How can a small helical protein grip a surface where exposed backbone, small polar side chains, aromatic rings and positive charges lie side by side? Polar groups that give up their water need new partners, and nonpolar patches need a cover of matching shape. That is the problem posed by this site on dTDP-3-amino-3,6-dideoxy-alpha-D-galactopyranose 3-N-acetyltransferase.

The target sequence is: MTLSISSDVSLGKNVKFSKFVNLYGCSIDDNTKIGAFVEIQKNAKVGKNCKISSHTFICEGVVVEDEVFIGHGVTFINDTYPRAAIAGRLQTDDDWTVEPTRIRKGASIGSGATILANVTIGENAIVGAGSVVTSDVPPNTIVAGNPARVLRQMGEGREEKGKRLSGSPAIPDVAPGERSP

The starting design, a 70-residue minibinder with two helices joined by a loop, is: HRSPEQREEIIEQIIEINAQAEELNDNFDDDVEALDPDDPEDRKKLKELAESFIRQSERLLKKMKKALAQ

Structure prediction before any mutation:
């Protein structure tokens, strides 16, 4: 059996799975693709039109909004203070404090990244492959490295271009920095 | 500090490396989909596919480290 999808999983329309996935207690919305060897644990939520790439582990309670890309081998940490034992016994599921992590709409998480507990990755943010994200990433921001640092915040400097208070939202049909020679 | 041109080049590399990793994964998923999990030879092939995937992924992560070191 190449799929392990528990009966308590909520699936949207046109959700696609590669082989060897393990899903339980979670919800996955329309048109989302799940790569090989992905596990999605209880109370996790994955929105519409997402790609969850292979060998990625979506921990309990993680929220992935619509149009998110998560690269392969991404690790989510769901316990701020992990312990192997409590009161002389191995830690069990009941001993864990689940820290919510949220990946906002349109964000991209590069392959091999590590996302610490209680982190919000802002809308349309880009996390470079292999990064270690230790704190919130603002919207429209590119971060990379270990620990992840801001490389560029989209709209930075452009807010000074005389945008009107109620002006039209910028619709990026044209790459930033395009100009005549 | 980096020039605007250098910064833009590094950002393009980050985006490209993220995209290359996605393509690598899509190829891996296609290769895995073609396997028969009940065939012992295909289980051996799965190990080879996984090793190649890991090796290629490690190369992409090295490229990222180099890009960030510029």
């Amino acid at each position: 059996m190449t799929l392990s999808i528990s009966s308590d999983v909520s699936l949207g329309k046109n959700v696609k799975f590669s082989k060897f996935v393990n899903l339980y207690g979670c919800s996955i919305d329309d048109n989302t693709k799940i790569g090989a060897f992905v596990e999605i644990q209880k109370n996790a939520k994955v929105g519409k039109n997402c790609k969850i790439s292979s060998h990625t582990f979506i921990c309990e309670g993680v929220v992935v909004e619509d149009e998110v890309f998560i690269g392969h081998g991404v690790t989510f940490i769901n316990d701020t203070y992990p312990r192997a034992a409590i009161a002389g016994r191995l830690q069990t599921d009941d001993d864990w404090t689940v820290e919510p992590t949220r990946i906002r709409k349109g964000a991209s998480i590069g392959s091999g990244a590590t996302i610490l507990a209680n982190v919000t990755i802002g809308e349309n943010a880009i996390v470079g492959a292999g990064s270690v994200v230790t704190s919130d990433v603002p919207p429209n921001t590119i971060v990379a490295g270990n620990p992840a640092r801001v490389l560029r915040q989209m709209g930075e400097g452009r807010e000074e271009k005389g945008k009107r208070l109620s002006g039209s939202p910028a619709i990026p049909d044209v790459a930033p920095g395009e100009r005549s020679p | 500090h980096r020039s605007p041109e250098q910064r833009e080049e590094i950002i393009e590399q980050i985006i490209e490396i993220n995209a290359q990793a996605e393509e690598l994964n899509d190829n891996f998923d296609d290769d895995v989909e073609a396997l028969d999990p009940d065939d012992p030879e295909d289980r051996k092939k799965l190990k080879e596919l996984a090793e190649s995937f890991i090796r290629q992924s490690e190369r992409l992560l090295k490229k990222m480290k180099k890009a960030l070191a510029q």

All structures and binding effects here are computed predictions, and experiments might show something different. Each mutant is made from the baseline, the best design so far, and compared with it.

Is changing isoleucine 15, glutamate 22 and phenylalanine 53 all to leucine an improvement or a regression? In the binder's first helix, Ile15 has no steady target contact and Glu22 rests against target Phe69. In the second, Phe53 lies against target His55 and His72.

A large predicted regression. Leu15 reaches target Ile126, but Leu22 only grazes the Phe69 area, and Leu53 keeps His72 while losing His55. These losses may outweigh the contacts gained, though no single mutation can be blamed.

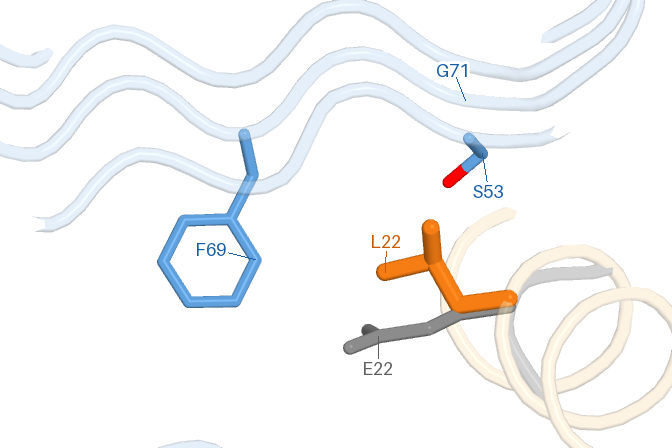
Glutamate 22 to leucine near target Ser53, Phe69 and Gly71, with the old binder overlaid on the new pose, the old side chain gray, the new one orange and target residues blue. Each close-up shows one of several predicted models, with close polar atoms joined by dashes; some don't hold up in repeat predictions, and the text doesn't count them.

Does mutating asparagine 18 to aspartate, leucine 35 to histidine and leucine 68 to tyrosine reduce binding? Binder Asn18 hydrogen-bonds to the backbone of target Val127 and Ala129, the loop backbone at Leu35 bonds to target Lys19, and Leu68 touches target Ala144.

Yes, predicted binding falls sharply, and the mutant cannot be placed reliably on the target. Aspartate lacks the amide that lets asparagine donate hydrogen bonds to backbone, which is one possible cause.

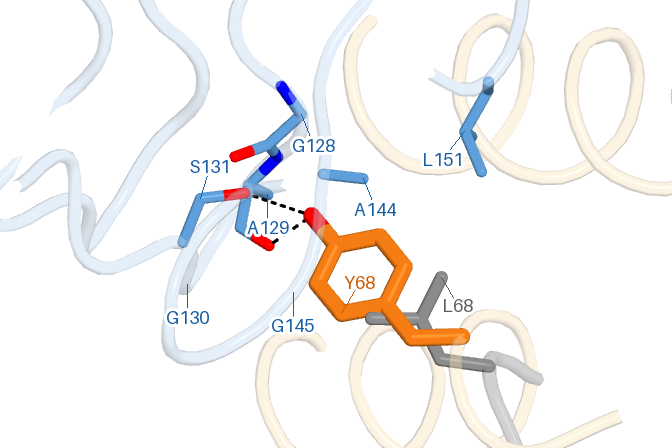
Leucine 68 to tyrosine, with target residues including Ala129, Ala144 and Leu151.

Do proline 37 to alanine, phenylalanine 53 to tyrosine and leucine 61 to isoleucine together improve binding? From the binder's loop, Pro37 meets target Thr2 and Phe20. Phe53 covers target His55 and His72, and Leu61 touches target Ala129.

No, the prediction is a severe regression. Loop stiffness, ring polarity and side-chain branching all change at once, and there is no trustworthy model of the complex to show which matters.

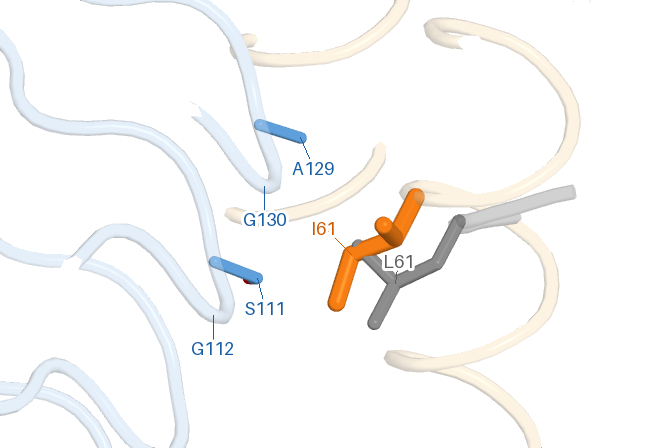
Leucine 61 to isoleucine beside target Ser111, Gly112, Ala129 and Gly130.

Were the binder to carry phenylalanine 28 to leucine alone, how would it fare? This first-helix ring sits against target Phe37 and Ser54.

Likely far worse than the baseline, with no dependable bound arrangement predicted. Leucine is also hydrophobic, so the position probably needs the reach or flat face of the ring next to target Phe37.

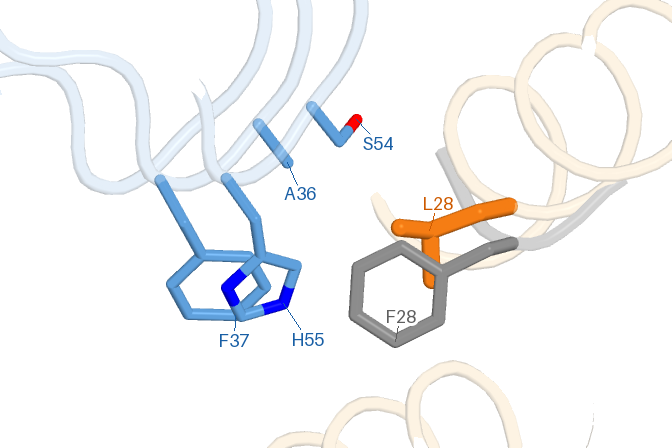
Phenylalanine 28 to leucine among target Ala36, Phe37, Ser54 and His55.

I need a binder at least as good as the baseline. Does alanine 50 to glutamate, at a second-helix position with no steady target contact, clear that bar?

Yes, and it is predicted to surpass it. Glu50 lies along target Phe37 and hydrogen-bonds to target His55. The longer side chain seems to span a gap that alanine cannot, offering its carbon stem to one ring and its carboxylate to the other. This mutant becomes the baseline.

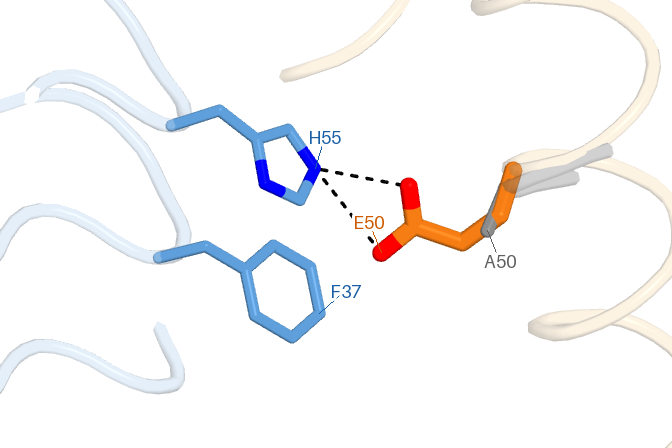
Alanine 50 to glutamate beside target Phe37 and His55.

Is combining serine 57 to threonine, leucine 61 to arginine and methionine 64 to leucine a gain or a loss for binding? Along the binder's second helix, Ser57 touches and hydrogen-bonds to target His72, Leu61 meets target Ala129, and Met64 covers target Gly128 and Ala129.

A heavy predicted loss, with no convincing complex. Charged arginine may suit this small nonpolar patch poorly, but the added branching at positions 57 and 64 could also interfere.

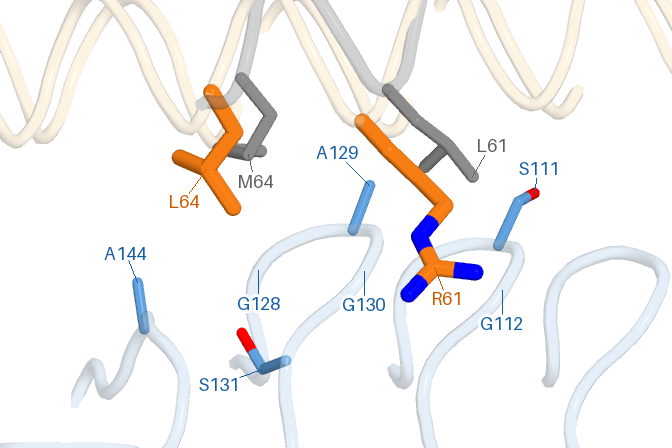
Methionine 64 to leucine and leucine 61 to arginine near target Ser111, Gly128, Ala129 and Ala144.

Binder Glu8, early in the first helix, forms a salt bridge with target Arg152. Does shortening glutamate 8 to aspartate weaken binding?

No, predicted binding holds. Asp8 makes the same salt bridge, suggesting that charge matters more than length opposite a flexible arginine. The baseline keeps Glu8.

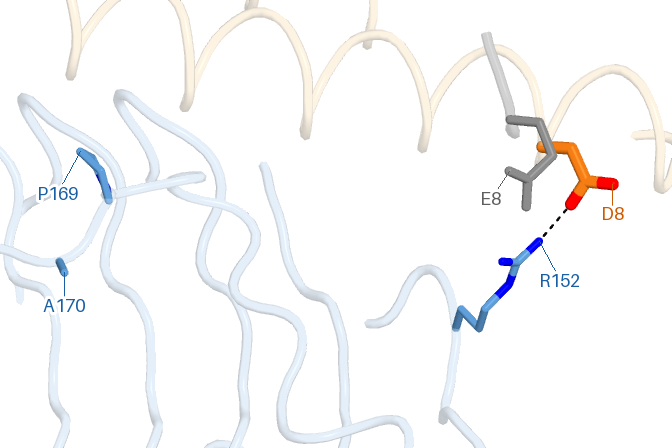
Glutamate 8 to aspartate with target Arg152, Pro169 and Ala170.

Does phenylalanine 53 to tyrosine, on its own, represent an improvement? The existing binder ring rests on target His55 and His72.

No, it is a large computed regression. Tyr53 retains both histidines and adds a hydrogen bond to His72, while binder Ser57 loses its close packing there. Accommodating the hydroxyl may disturb a snug fit, so an added hydrogen bond need not be a gain.

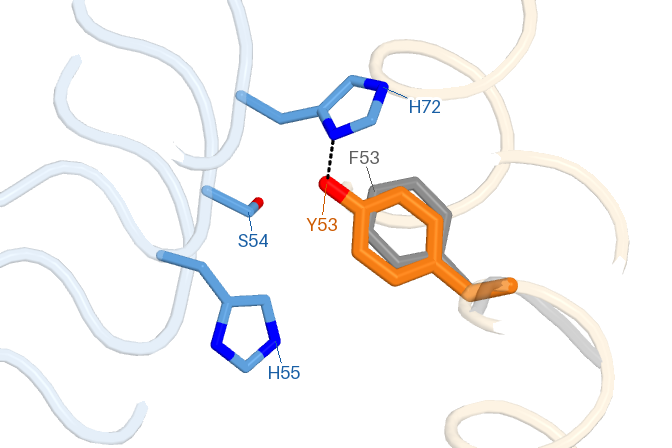
Phenylalanine 53 to tyrosine near target Ser54, His55 and His72, with the old binder overlaid on the new pose.

How would the binder fare with phenylalanine 53 to asparagine, which replaces that same ring beside target His55 and His72 with a small amide?

Likely worse than the baseline. In the model, Asn53 loses His55 and only brushes His72. The histidines are polar, yet they seem better served by a broad surface against their rings than by a short hydrogen-bonding group.

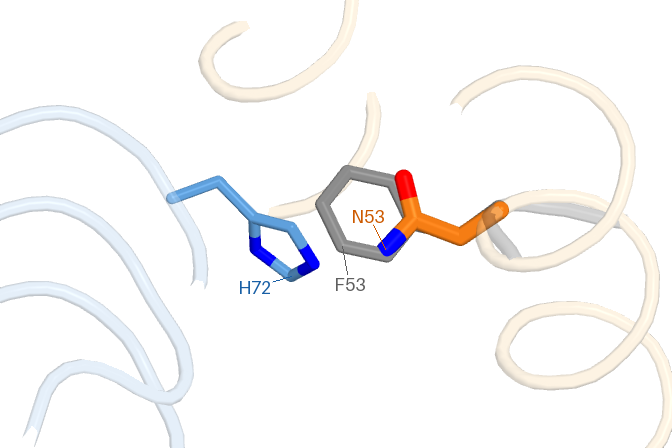
Phenylalanine 53 to asparagine near target His72, with the old binder overlaid on the new pose.

Does a mutant with glutamate 22 to valine and leucine 35 to tyrosine at least match the baseline? Binder Glu22 now pairs with target Lys51 as well as touching Phe69, and the backbone of binder Leu35 bonds to target Lys19.

No, it is predicted to fall far short, and its placement is uncertain. Valine cannot form the salt bridge and is less comfortable in a helix, although the bulkier loop residue could equally be responsible.

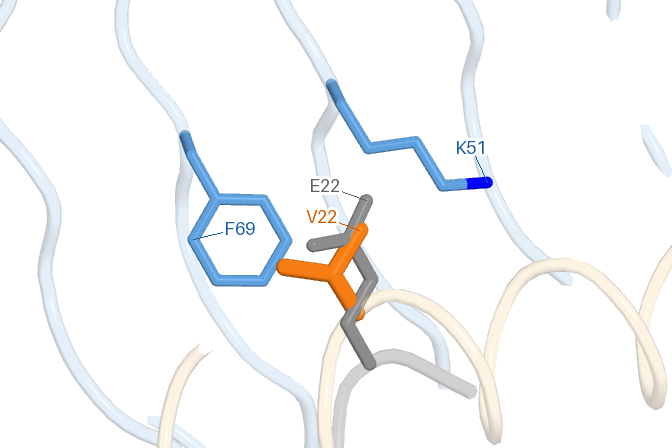
Glutamate 22 to valine beside target Lys51 and Phe69.

Is asparagine 18 to tyrosine a step forward or back? The binder's amide here bonds to the target backbone at Val127 and Ala129.

A long step back in predicted binding, with no reliable docking. A large ring probably cannot fit so close to the target strand or reproduce the amide's hydrogen bonds.

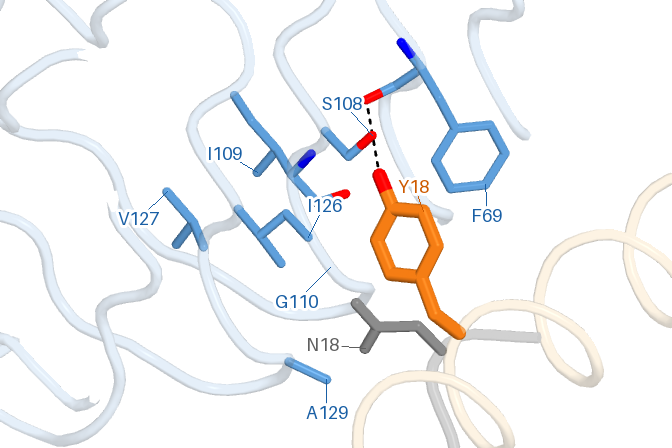
Asparagine 18 to tyrosine, with target residues including Phe69, Ile126, Val127 and Ala129.

Do glutamate 22 to aspartate and glutamate 33 to aspartate reduce binding? Binder Glu22 contacts target Lys51 and Phe69, while Glu33, at the end of the first helix, touches target Lys19 and bonds to it through its own backbone.

No, they increase predicted binding, and both enter the baseline. Asp22 keeps the same partners. Asp33 retains its backbone bond and adds hydrogen bonds to target Ser18 and the backbone of target Lys19. Elsewhere, binder Asp26 gains a salt bridge with target Lys33, while some packing at target Ser53 and His72 is lost. The new bonds at Asp33 are a plausible explanation, but neither mutation is tested alone.

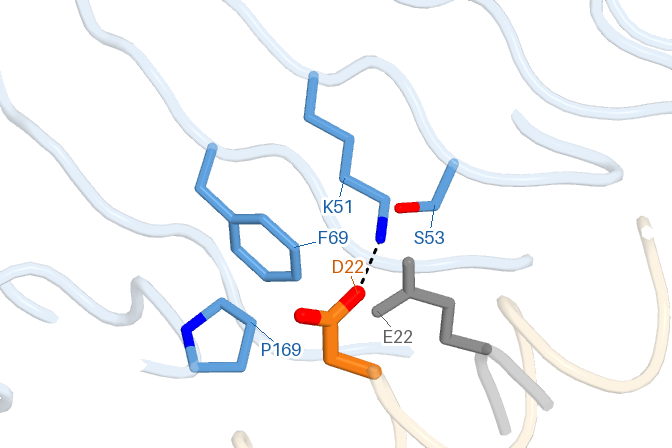
Glutamate 22 to aspartate near target Lys51, Ser53, Phe69 and Pro169.

Does phenylalanine 53 to tryptophan, which enlarges the binder ring facing target His55 and His72, improve binding?

No, it is predicted to be much worse. Trp53 still touches both histidines, so the contacts do not explain the drop. Taken with tyrosine and asparagine, it suggests a space closely sized for phenylalanine.

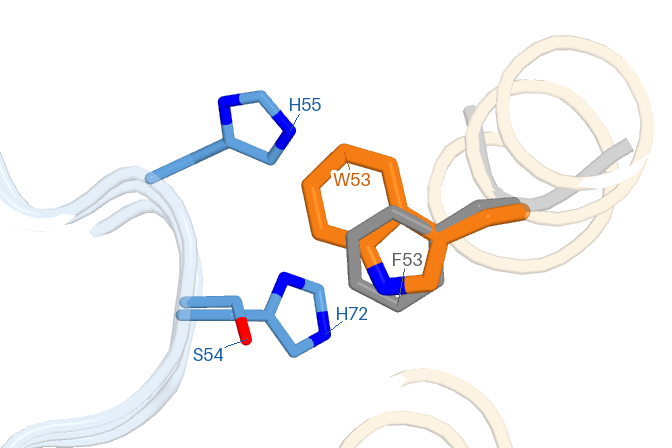
Phenylalanine 53 to tryptophan beside target Ser54, His55 and His72.

Were the binder to carry asparagine 18 to threonine, glutamate 50 to leucine and phenylalanine 53 to tyrosine, how would it compare? Asn18 bonds to the backbone of target Val127 and Ala129, Glu50 engages target Phe37 and His55, and Phe53 meets target His55 and His72.

Likely far worse, as the prediction settles on no credible complex. Tyr53 was already costly alone, so this says little about the other mutations, although both alter hydrogen-bonding side chains.

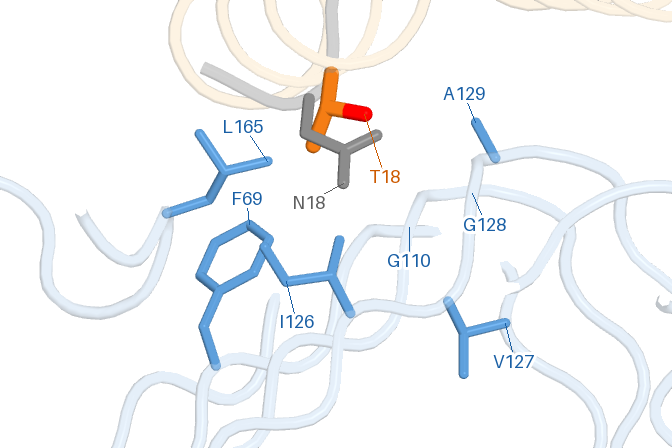
Asparagine 18 to threonine, with target residues including Ile126, Val127, Gly128 and Ala129.

If I need to match the baseline or beat it, will isoleucine 14 to valine, asparagine 25 to aspartate and aspartate 29 to glutamate do? In the first helix, Ile14 touches target Ala144, and Asn25 bonds to target Ser54 and rests on His72. Binder Asp29 lies against target Ser18 and Gly35, bonding to Ser54 and the Ala36 backbone.

Yes, this mutant beats it in predicted binding, and all three mutations carry forward. Asp25 and Glu29 each form a salt bridge with target Lys51 while still bonding to Ser54, and Val14 makes only glancing contact. Binder Asp22 gives up Lys51, Asp26 loses target Lys33, and Ser57 loses its bond to target His72. Regrouping the acids around Lys51 may outweigh those losses, though the credit cannot be divided.

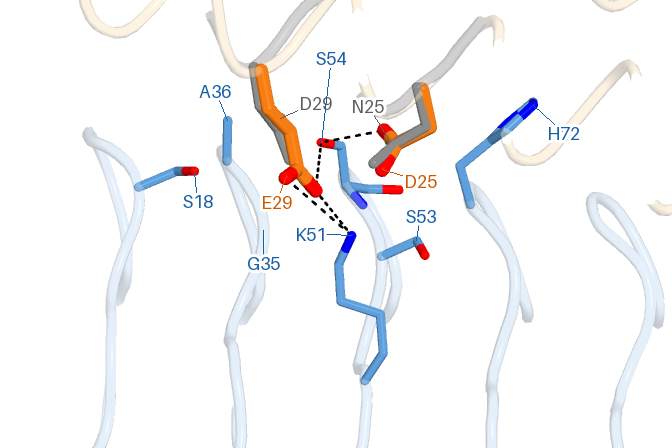
Asparagine 25 to aspartate and aspartate 29 to glutamate near target Gly35, Lys51, Ser53, Ser54 and His72.

Is isoleucine 17 to leucine with aspartate 25 to glutamate an improvement or a regression? Binder Ile17 just grazes target Ala129, whereas Asp25 pairs with target Lys51, bonds to Ser54 and nestles against Ser53 and His72.

A large predicted regression. Leu17 has no steady contact. Glu25 keeps the salt bridge and the bond to the Ser54 backbone, but both it and binder Glu29 lose their bonds to that serine's side chain. Binder Ser57 regains its bond to target His72. The longer acid may upset the network around Ser54, though Leu17 could contribute.

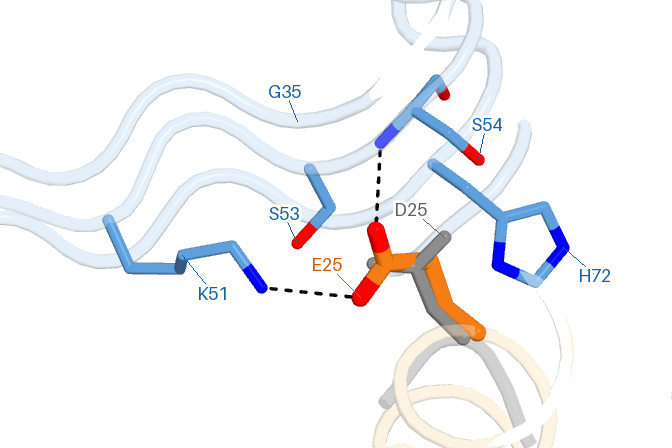
Aspartate 25 to glutamate among target Gly35, Lys51, Ser53, Ser54 and His72.

Binder Asp26, in the first helix, also forms a salt bridge with target Lys51. Does aspartate 26 to tyrosine reduce binding?

No, modelled binding is about the same. Tyr26 gives up the bridge and only skims target Lys51 and Phe69. With binder Asp25 and Glu29 already serving that lysine, this acid is probably dispensable. The baseline retains Asp26.

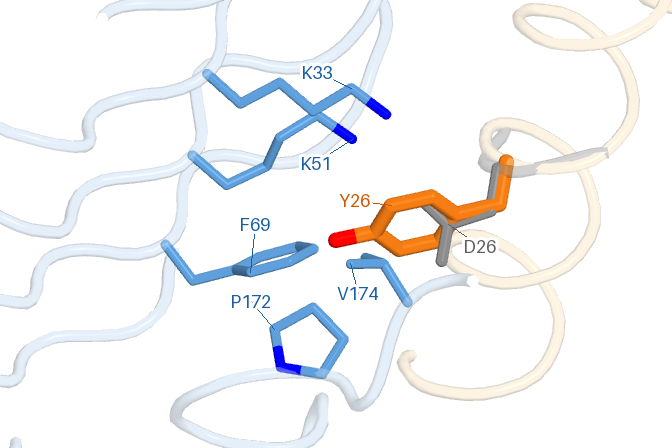
Aspartate 26 to tyrosine, with target residues including Lys33, Lys51 and Phe69.

Do arginine 2 to asparagine, valine 14 to glycine and aspartate 33 to glutamate add up to an improvement? Near the binder's start, Arg2 lightly touches target Leu151. Val14 brushes target Gly128, Ala144 and Leu151, and Asp33 bonds to target Ser18 and Lys19.

No, predicted binding is far poorer, and the binder sits differently. Asn2 bonds to the backbone of target Asn146, Gly14 grazes target Ala129, and Glu33 has no lasting contact. Glycine may loosen the helix, and since earlier baselines tolerated Glu33, that reversal seems unlikely to explain everything.

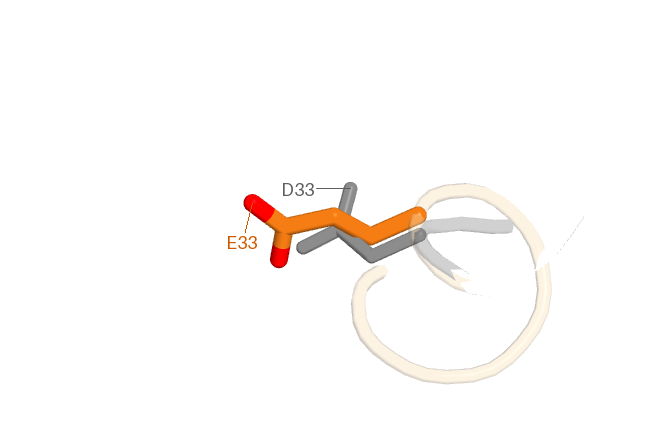
Aspartate 33 to glutamate, with the old binder overlaid on the new pose.

The best design overall carries isoleucine 14 to valine, glutamate 22 to aspartate, asparagine 25 to aspartate, aspartate 29 to glutamate, glutamate 33 to aspartate and alanine 50 to glutamate. It is predicted to bind far better than the start, with a confidently modelled interface.

Its sequence is: HRSPEQREEIIEQVIEINAQADELDDNFEDDVDALDPDDPEDRKKLKELEESFIRQSERLLKKMKKALAQ

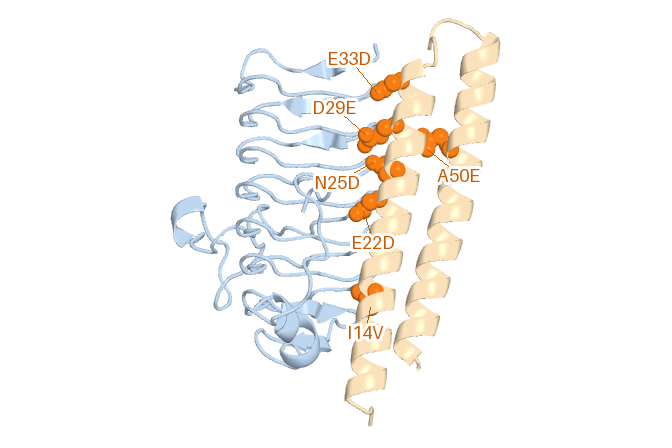
The whole final complex, with the target pale blue, the binder pale orange and side chains that differ from the start as orange spheres.

What, then, does this target want from a binder?

The predictions favor polar side chains of well-matched length along the first helix: Asn18 against the target backbone at Val127 and Ala129, Asp25 and Glu29 around target Lys51 and Ser54, and Asp33 beside target Ser18 and Lys19. The evidence for those acids comes from combined mutations. Over target Phe37, His55 and His72, the predictions favor phenylalanine at binder positions 28 and 53, with Glu50 adding both packing and a hydrogen bond. Nonpolar Leu61, Met64 and Leu68 cover target Gly128, Ala129 and Ala144, though none is tested alone.

Binder position 8 accepts a shorter acid, and position 26 can lose its charge. The predictions argue against a bulky ring at 18, leucine at 28, and a larger or more polar replacement at 53. Less certainly, they also discourage a longer acid at 25 and glycine at 14.